The target was eukaryotic translation initiation factor 4E from a viral metagenome, a member of the family known for recognizing the cap of messenger RNA.

Target sequence: MSNSNLKYNWKIWYHAEKDNWKLTGYKHIYTIQTANDFWKFYNNWDKVGGITNKHFFVMKDDITPIWEDQKNINGGCWSFKISEDQVDELWDDISIYLVCDILCPTISDEIVGISICLKKNSNCIVKIWNNNSKNNSLKLLNENILKKWGTDIIYIAHIPNIIN

Starting minibinder, 64 residues: MSEKTRKRRERISKKFSELLKNDSELSPESAKILVALYRAYREFVVFEDEDEVEEIRRKLGLIR

The site was largely helical. The binder's first two helices lay against a hydrophobic patch formed by target Trp39, Ile96, Tyr97, Val99 and Cys100, bordered by acidic Glu89, Asp92 and Asp93. Its third helix reached strand residues of the target, including Tyr14, Ile29, Tyr30 and Phe56. All structures and effects on binding described here came from computation rather than laboratory measurement. The best design at each step served as the baseline for the next.

In the first step, the Arg8Lys, Lys32Glu and Tyr41Phe variant of the binder kept its predicted affinity. Lysine preserved the salt bridge to target Asp92 but gave up arginine's hydrogen bond to the backbone of target Tyr42. Binder position 32 made no lasting contact, and position 41 rested on target Trp39 with or without its hydroxyl. The starting design remained the baseline.

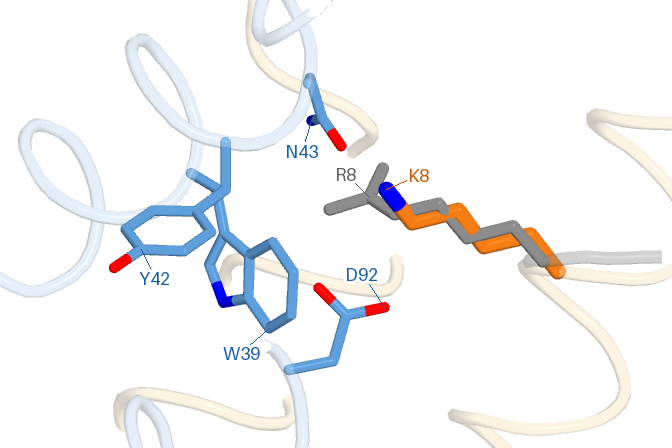
Arg8Lys near target Trp39, Tyr42, Asn43 and Asp92, with the old side chain gray, the new one orange and target residues blue. The close-ups each come from a single predicted structure, whose polar contacts are dashed; the text counts only contacts that most of the models share.

In the Leu62Tyr variant, the binder's modelled hold on the target was unchanged. This loop residue moved from target Val48 to Thr52, apparently trading one contact for another of similar worth. The substitution was not kept.

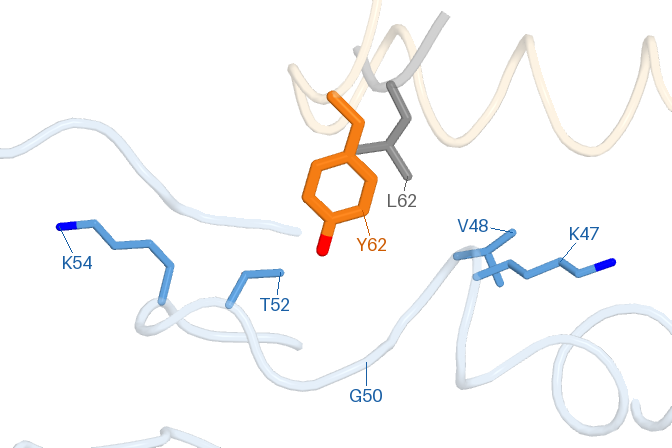
Leu62Tyr beside target Lys47, Val48 and Thr52.

Lys15Phe, Phe44Asn and Lys59Ile together were predicted to leave the binder just as able to bind. Binder Phe15 lay against target Asp93, Ile96 and Tyr97, escaping the like charge of target Lys148 but surrendering a salt bridge to Asp93 and a hydrogen bond to Tyr97. Binder position 44 lost touch with target Asn43, while Ile59 added packing on target Lys27. Gains and losses may have cancelled, and the baseline stood.

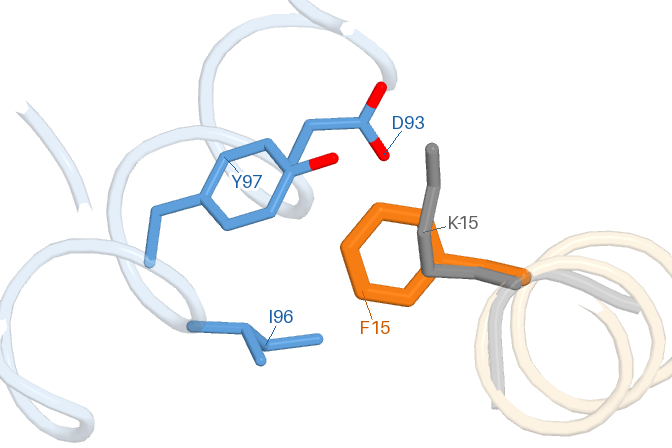
Lys15Phe with target Asp93, Ile96 and Tyr97.

Computed against the baseline, Glu52Phe was positive for binding. The glutamate, in the third helix, had made no sustained contact, whereas the phenylalanine settled among target Tyr30, Lys40, Phe41 and Asn44. The ring probably helped by burying unused surface, since it could pack against both aromatic neighbors and the aliphatic stem of a lysine. Salt bridges also appeared from binder Lys4 to target Asp46 and from binder Asp49 to target Lys40. This variant became the baseline.

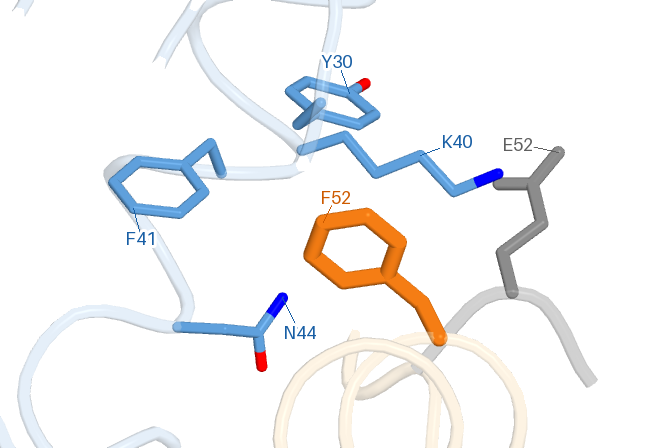
Glu52Phe among target Tyr30, Lys40, Phe41 and Asn44.

The variant combining Arg11Tyr, Phe44Tyr and Arg57Tyr showed no change in predicted affinity. Binder Tyr11 exchanged a salt bridge with target Asp92 for hydrogen bonds to Asp93 and Lys148. Binder Tyr44 spread over target Asn36, Trp39 and Lys40, and Tyr57 retained the hydrogen bond to the backbone of target Lys47. A richer set of contacts thus brought no evident advantage, and none of the three was retained.

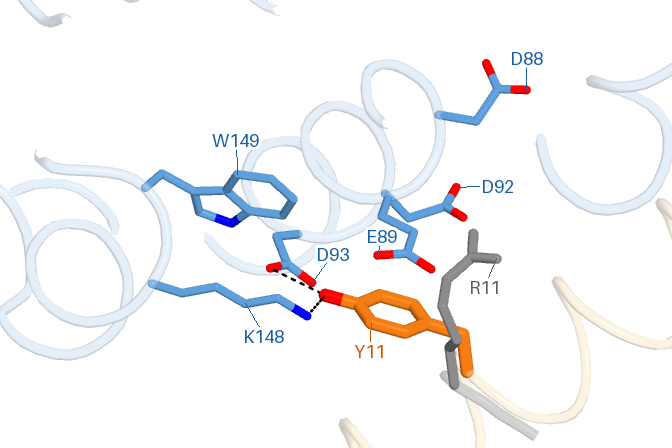
Arg11Tyr near target Glu89, Asp92, Asp93 and Lys148.

The Ile12Val, Phe52Met and Ile56Tyr variant lost affinity in the model. Binder Val12 still touched target Trp39, but Met52 held none of the ring's contacts, and Tyr56 kept target Ile29 and Tyr30 while losing Val48. Binder Leu37 also slipped from target Trp39 and Ile96. Vacating the site filled by binder Phe52 was a plausible cause, although no substitution was tested alone. The set was discarded.

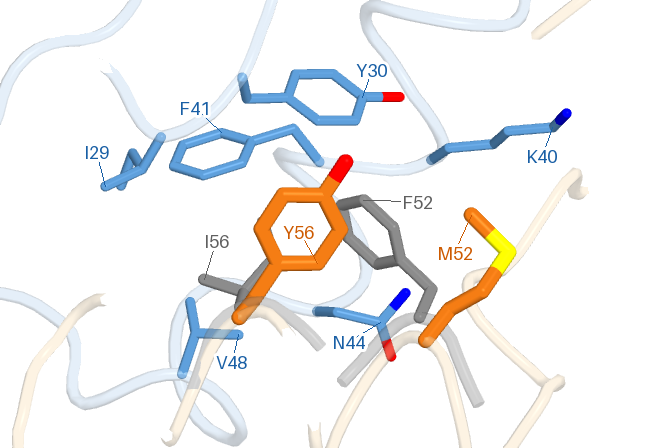
Ile56Tyr and Phe52Met with target Ile29, Tyr30, Lys40, Phe41, Asn44 and Val48.

With Val45Pro, the binder's computed hold was unaltered. Neither residue engaged the target from this loop, which seemed to accommodate proline's restricted backbone. Binder Arg8 gained a hydrogen bond to target Asn43, but the baseline stayed as it was.

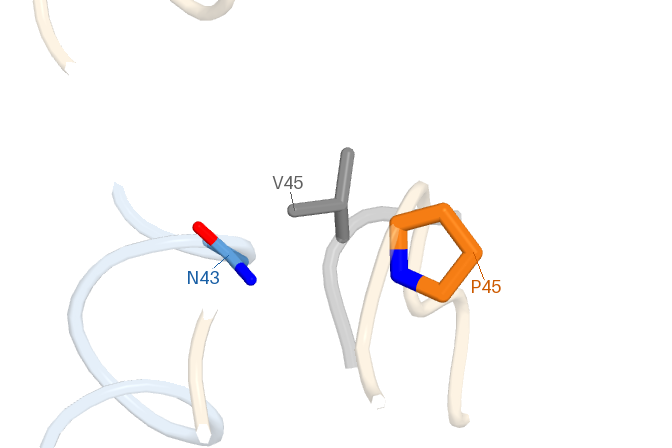
Val45Pro near target Asn43.

Leu34Phe was expected to leave the binder less able to bind. Both side chains packed from the second helix onto target Cys100, so the ring may simply have been too bulky for the space. Binder Lys4 lost its salt bridge to target Asp46, and binder Lys15 its hydrogen bond to target Tyr97. Leucine was retained.

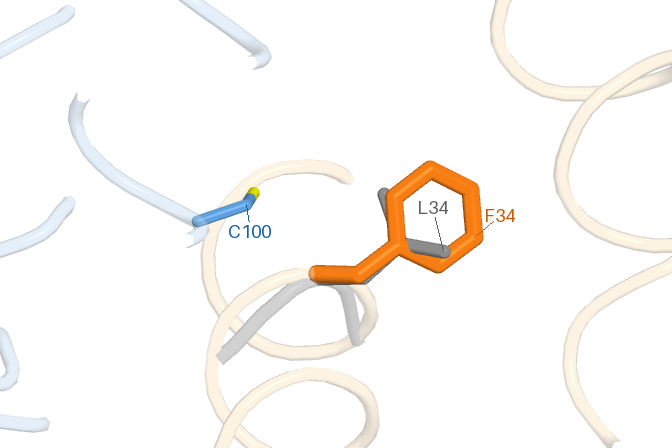
Leu34Phe against target Cys100.

Leu34Val, compared with the same baseline, was computed to be neutral for binding and was not adopted. The smaller side chain still reached target Cys100. Binder Lys15 again lost its hydrogen bond, which made that loss an unlikely explanation for the phenylalanine result. The position appeared to tolerate shrinking better than enlargement.

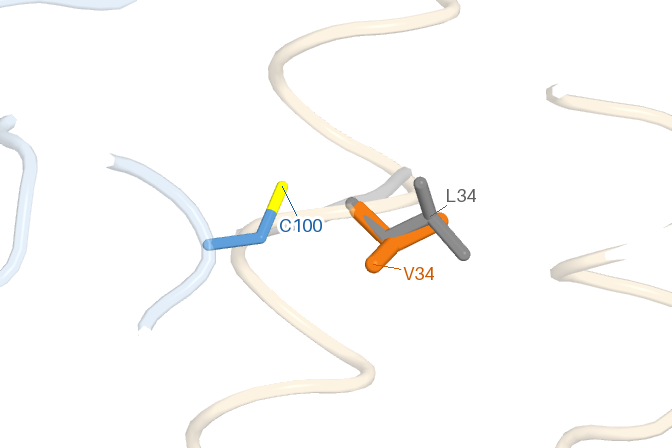
Leu34Val against target Cys100.

Phe47Glu produced no change in modelled affinity. Neither the ring nor the carboxylate found a stable partner on the target, consistent with this loop position's indifference to so large a chemical change. The baseline was kept.

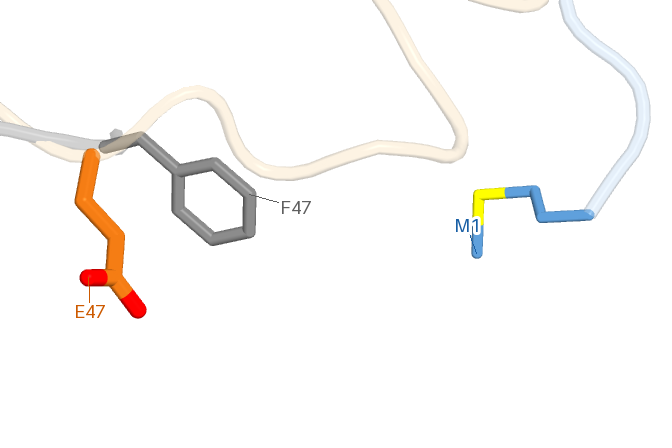
Phe47Glu with target Met1.

The Glu29Pro variant also kept its predicted affinity. Proline, near the start of the second helix, gave up both the packing and the salt bridge with target Lys7. That peripheral ion pair was probably worth little, as is common for charges exposed to water. The substitution was not carried forward.

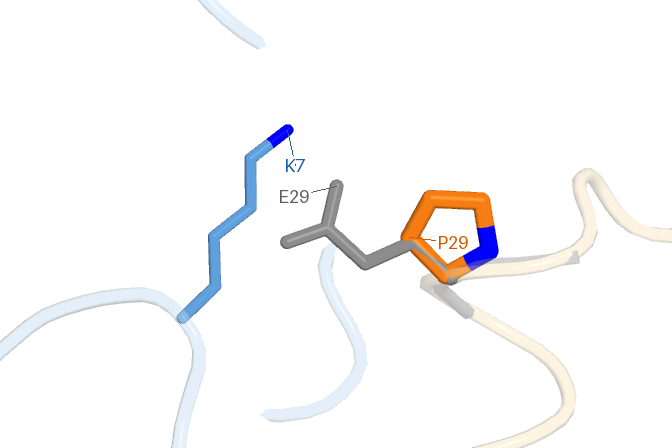
Glu29Pro beside target Lys7.

In the Ile12Pro, Leu37Glu and Lys59Leu variant, the modelled hold was far weaker, and the binder adopted a different pose. Binder Leu37 had nestled among target Ala35, Phe38, Trp39, Ile96 and Val99; glutamate engaged none of them. Binder Pro12 left target Trp39 and merely grazed Asn3, while Leu59 stayed on target Ile29. Burying a charge is costly and proline disrupts helices, so either could have undone the central interface. The variant was rejected.

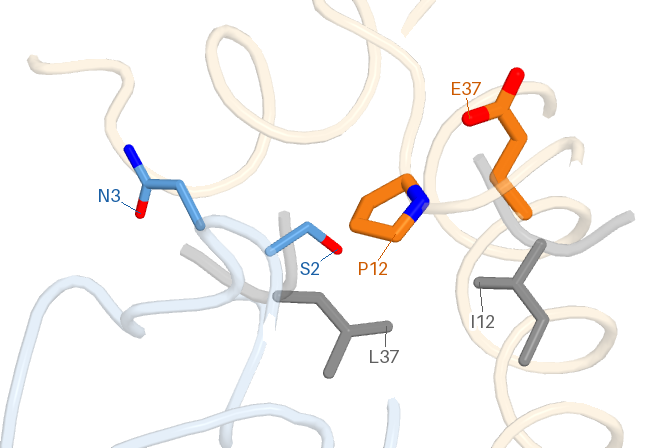
Leu37Glu and Ile12Pro near target Ser2 and Asn3, with the old binder laid onto the new pose.

Ala40Arg, Glu43Ala and Leu60Phe were together predicted to reduce the binder's ability to bind. Binder Arg40 stayed on target Ala35 and added a hydrogen bond to Asn36, while position 43 lost only a glancing contact with target Met1. Binder Phe60 met target Tyr14, Ile29 and Phe56, as leucine had. Crowding by either larger side chain was possible, but the contacts did not settle the cause. All three were dropped.

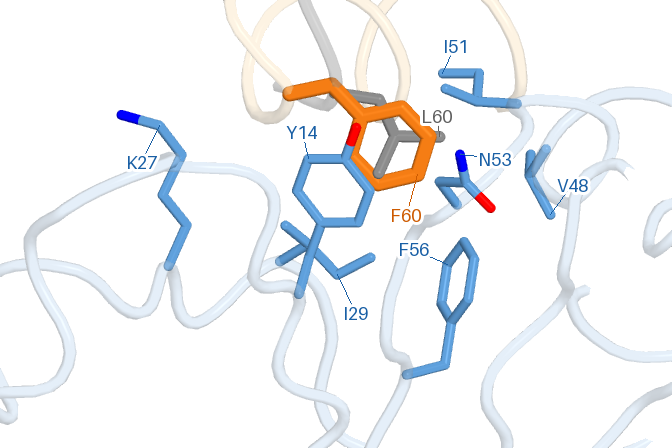
Leu60Phe among target Tyr14, Ile29 and Phe56.

Computed against the baseline, Phe16Tyr, Glu29Gln and Phe52Tyr were strongly negative for binding. Binder Tyr16 formed a hydrogen bond to target Trp39 but lost Ile96, and Tyr52 kept target Tyr30 and Lys40 but lost Phe41 and Asn44. Binder Gln29 gave up the salt bridge to target Lys7, which had already appeared dispensable. Suspicion therefore fell on the added hydroxyls, which may have fitted poorly into tightly packed surroundings. The baseline stood.

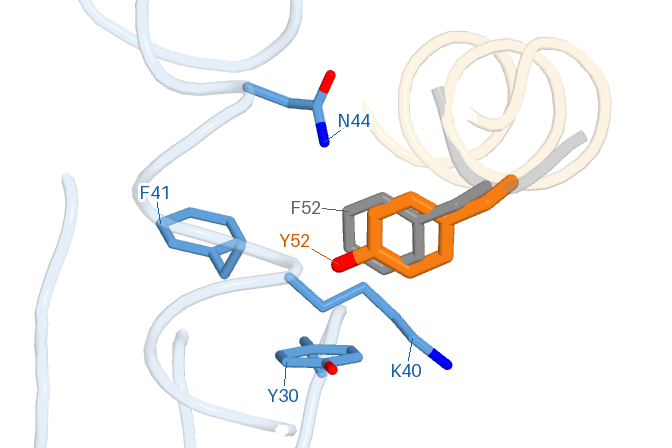
Phe52Tyr among target Tyr30, Lys40, Phe41 and Asn44.

The combination of Tyr41Phe, Phe47Tyr and Leu60Met gave a gain in predicted affinity. Binder Phe41 remained on target Trp39, Tyr47 reached target Asn43 where phenylalanine had been unengaged, and the neighboring Phe44 settled onto target Trp39 and Lys40. Binder Met60 kept leucine's partners, target Tyr14, Ile29 and Phe56, perhaps fitting them better with its flexible chain. Binder Lys59 lost its hydrogen bonds to target Lys27 and Ile29. No single substitution could be credited, and all three entered the baseline.

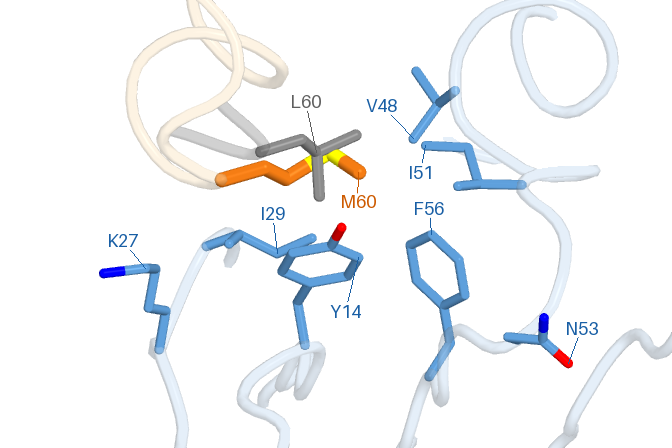
Leu60Met among target Tyr14, Ile29 and Phe56.

The Ala36Ile variant kept its computed affinity. Isoleucine turned a marginal contact with target Ser4 into firmer packing, but binder Arg57 lost its hydrogen bond to the backbone of target Lys47. A small polar residue probably offered little hydrophobic surface to bury, and alanine was retained.

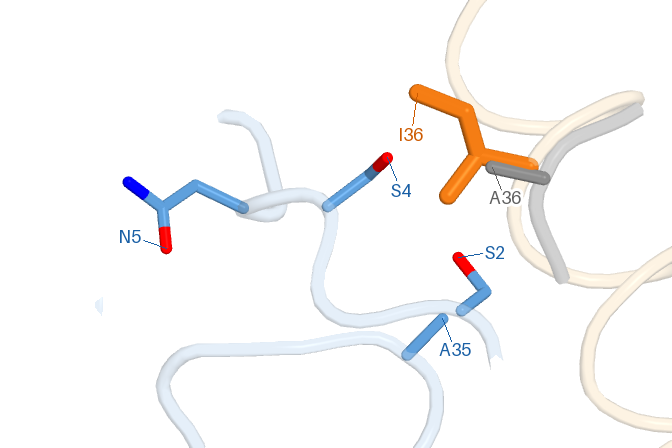
Ala36Ile near target Ser4 and Ala35.

When Val45Pro was tried on the newer baseline, the predicted hold was again unchanged. The residue still lay clear of the target, and a salt bridge gained between binder Arg11 and target Glu89 made no evident difference. Valine stayed.

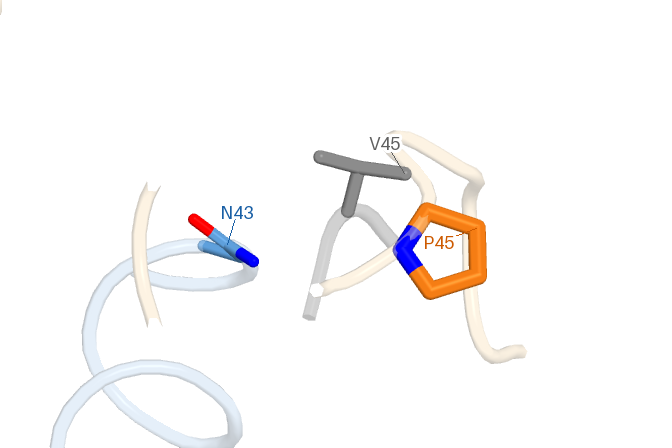
Val45Pro in the newer baseline, near target Asn43.

The best design overall carried Tyr41Phe, Phe47Tyr, Glu52Phe and Leu60Met. It was predicted to bind far better than the starting design, with a confidently modelled interface.

Final sequence: MSEKTRKRRERISKKFSELLKNDSELSPESAKILVALYRAFREFVVYEDEDFVEEIRRKMGLIR

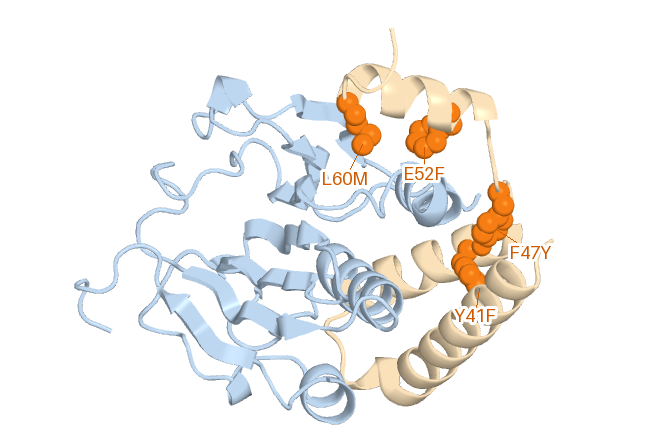
The final complex, with the target pale blue, the binder pale orange and the side chains that differ from the start as orange spheres.

The predictions favored a binder that covered the surface around target Trp39 and Ile96 with nonpolar side chains: Leu37 at the center, supported by Ile12, Phe16 and Phe41, with leucine or valine at binder position 34 against target Cys100. In the third helix they favored phenylalanine at position 52, the only substitution to improve predicted binding on its own, alongside Ile56 and Met60 against the target's strands. Binder Tyr47 and Phe44 extended the packing toward target Asn43 and Lys40. Binder Arg8, Arg11 and Lys15 complemented the target's acidic border, although each was replaceable in the combinations tried, and positions 29, 36 and 45 were also permissive.

The predictions disfavored an aromatic ring at binder position 34. On the less certain evidence of combined substitutions, they also argued against a charge at 37, proline at 12, tyrosine at 16, 52 or 56, methionine at 52, and arginine at 40 or phenylalanine at 60. Well-fitted nonpolar packing appeared to matter more than additional polar contacts at the rim.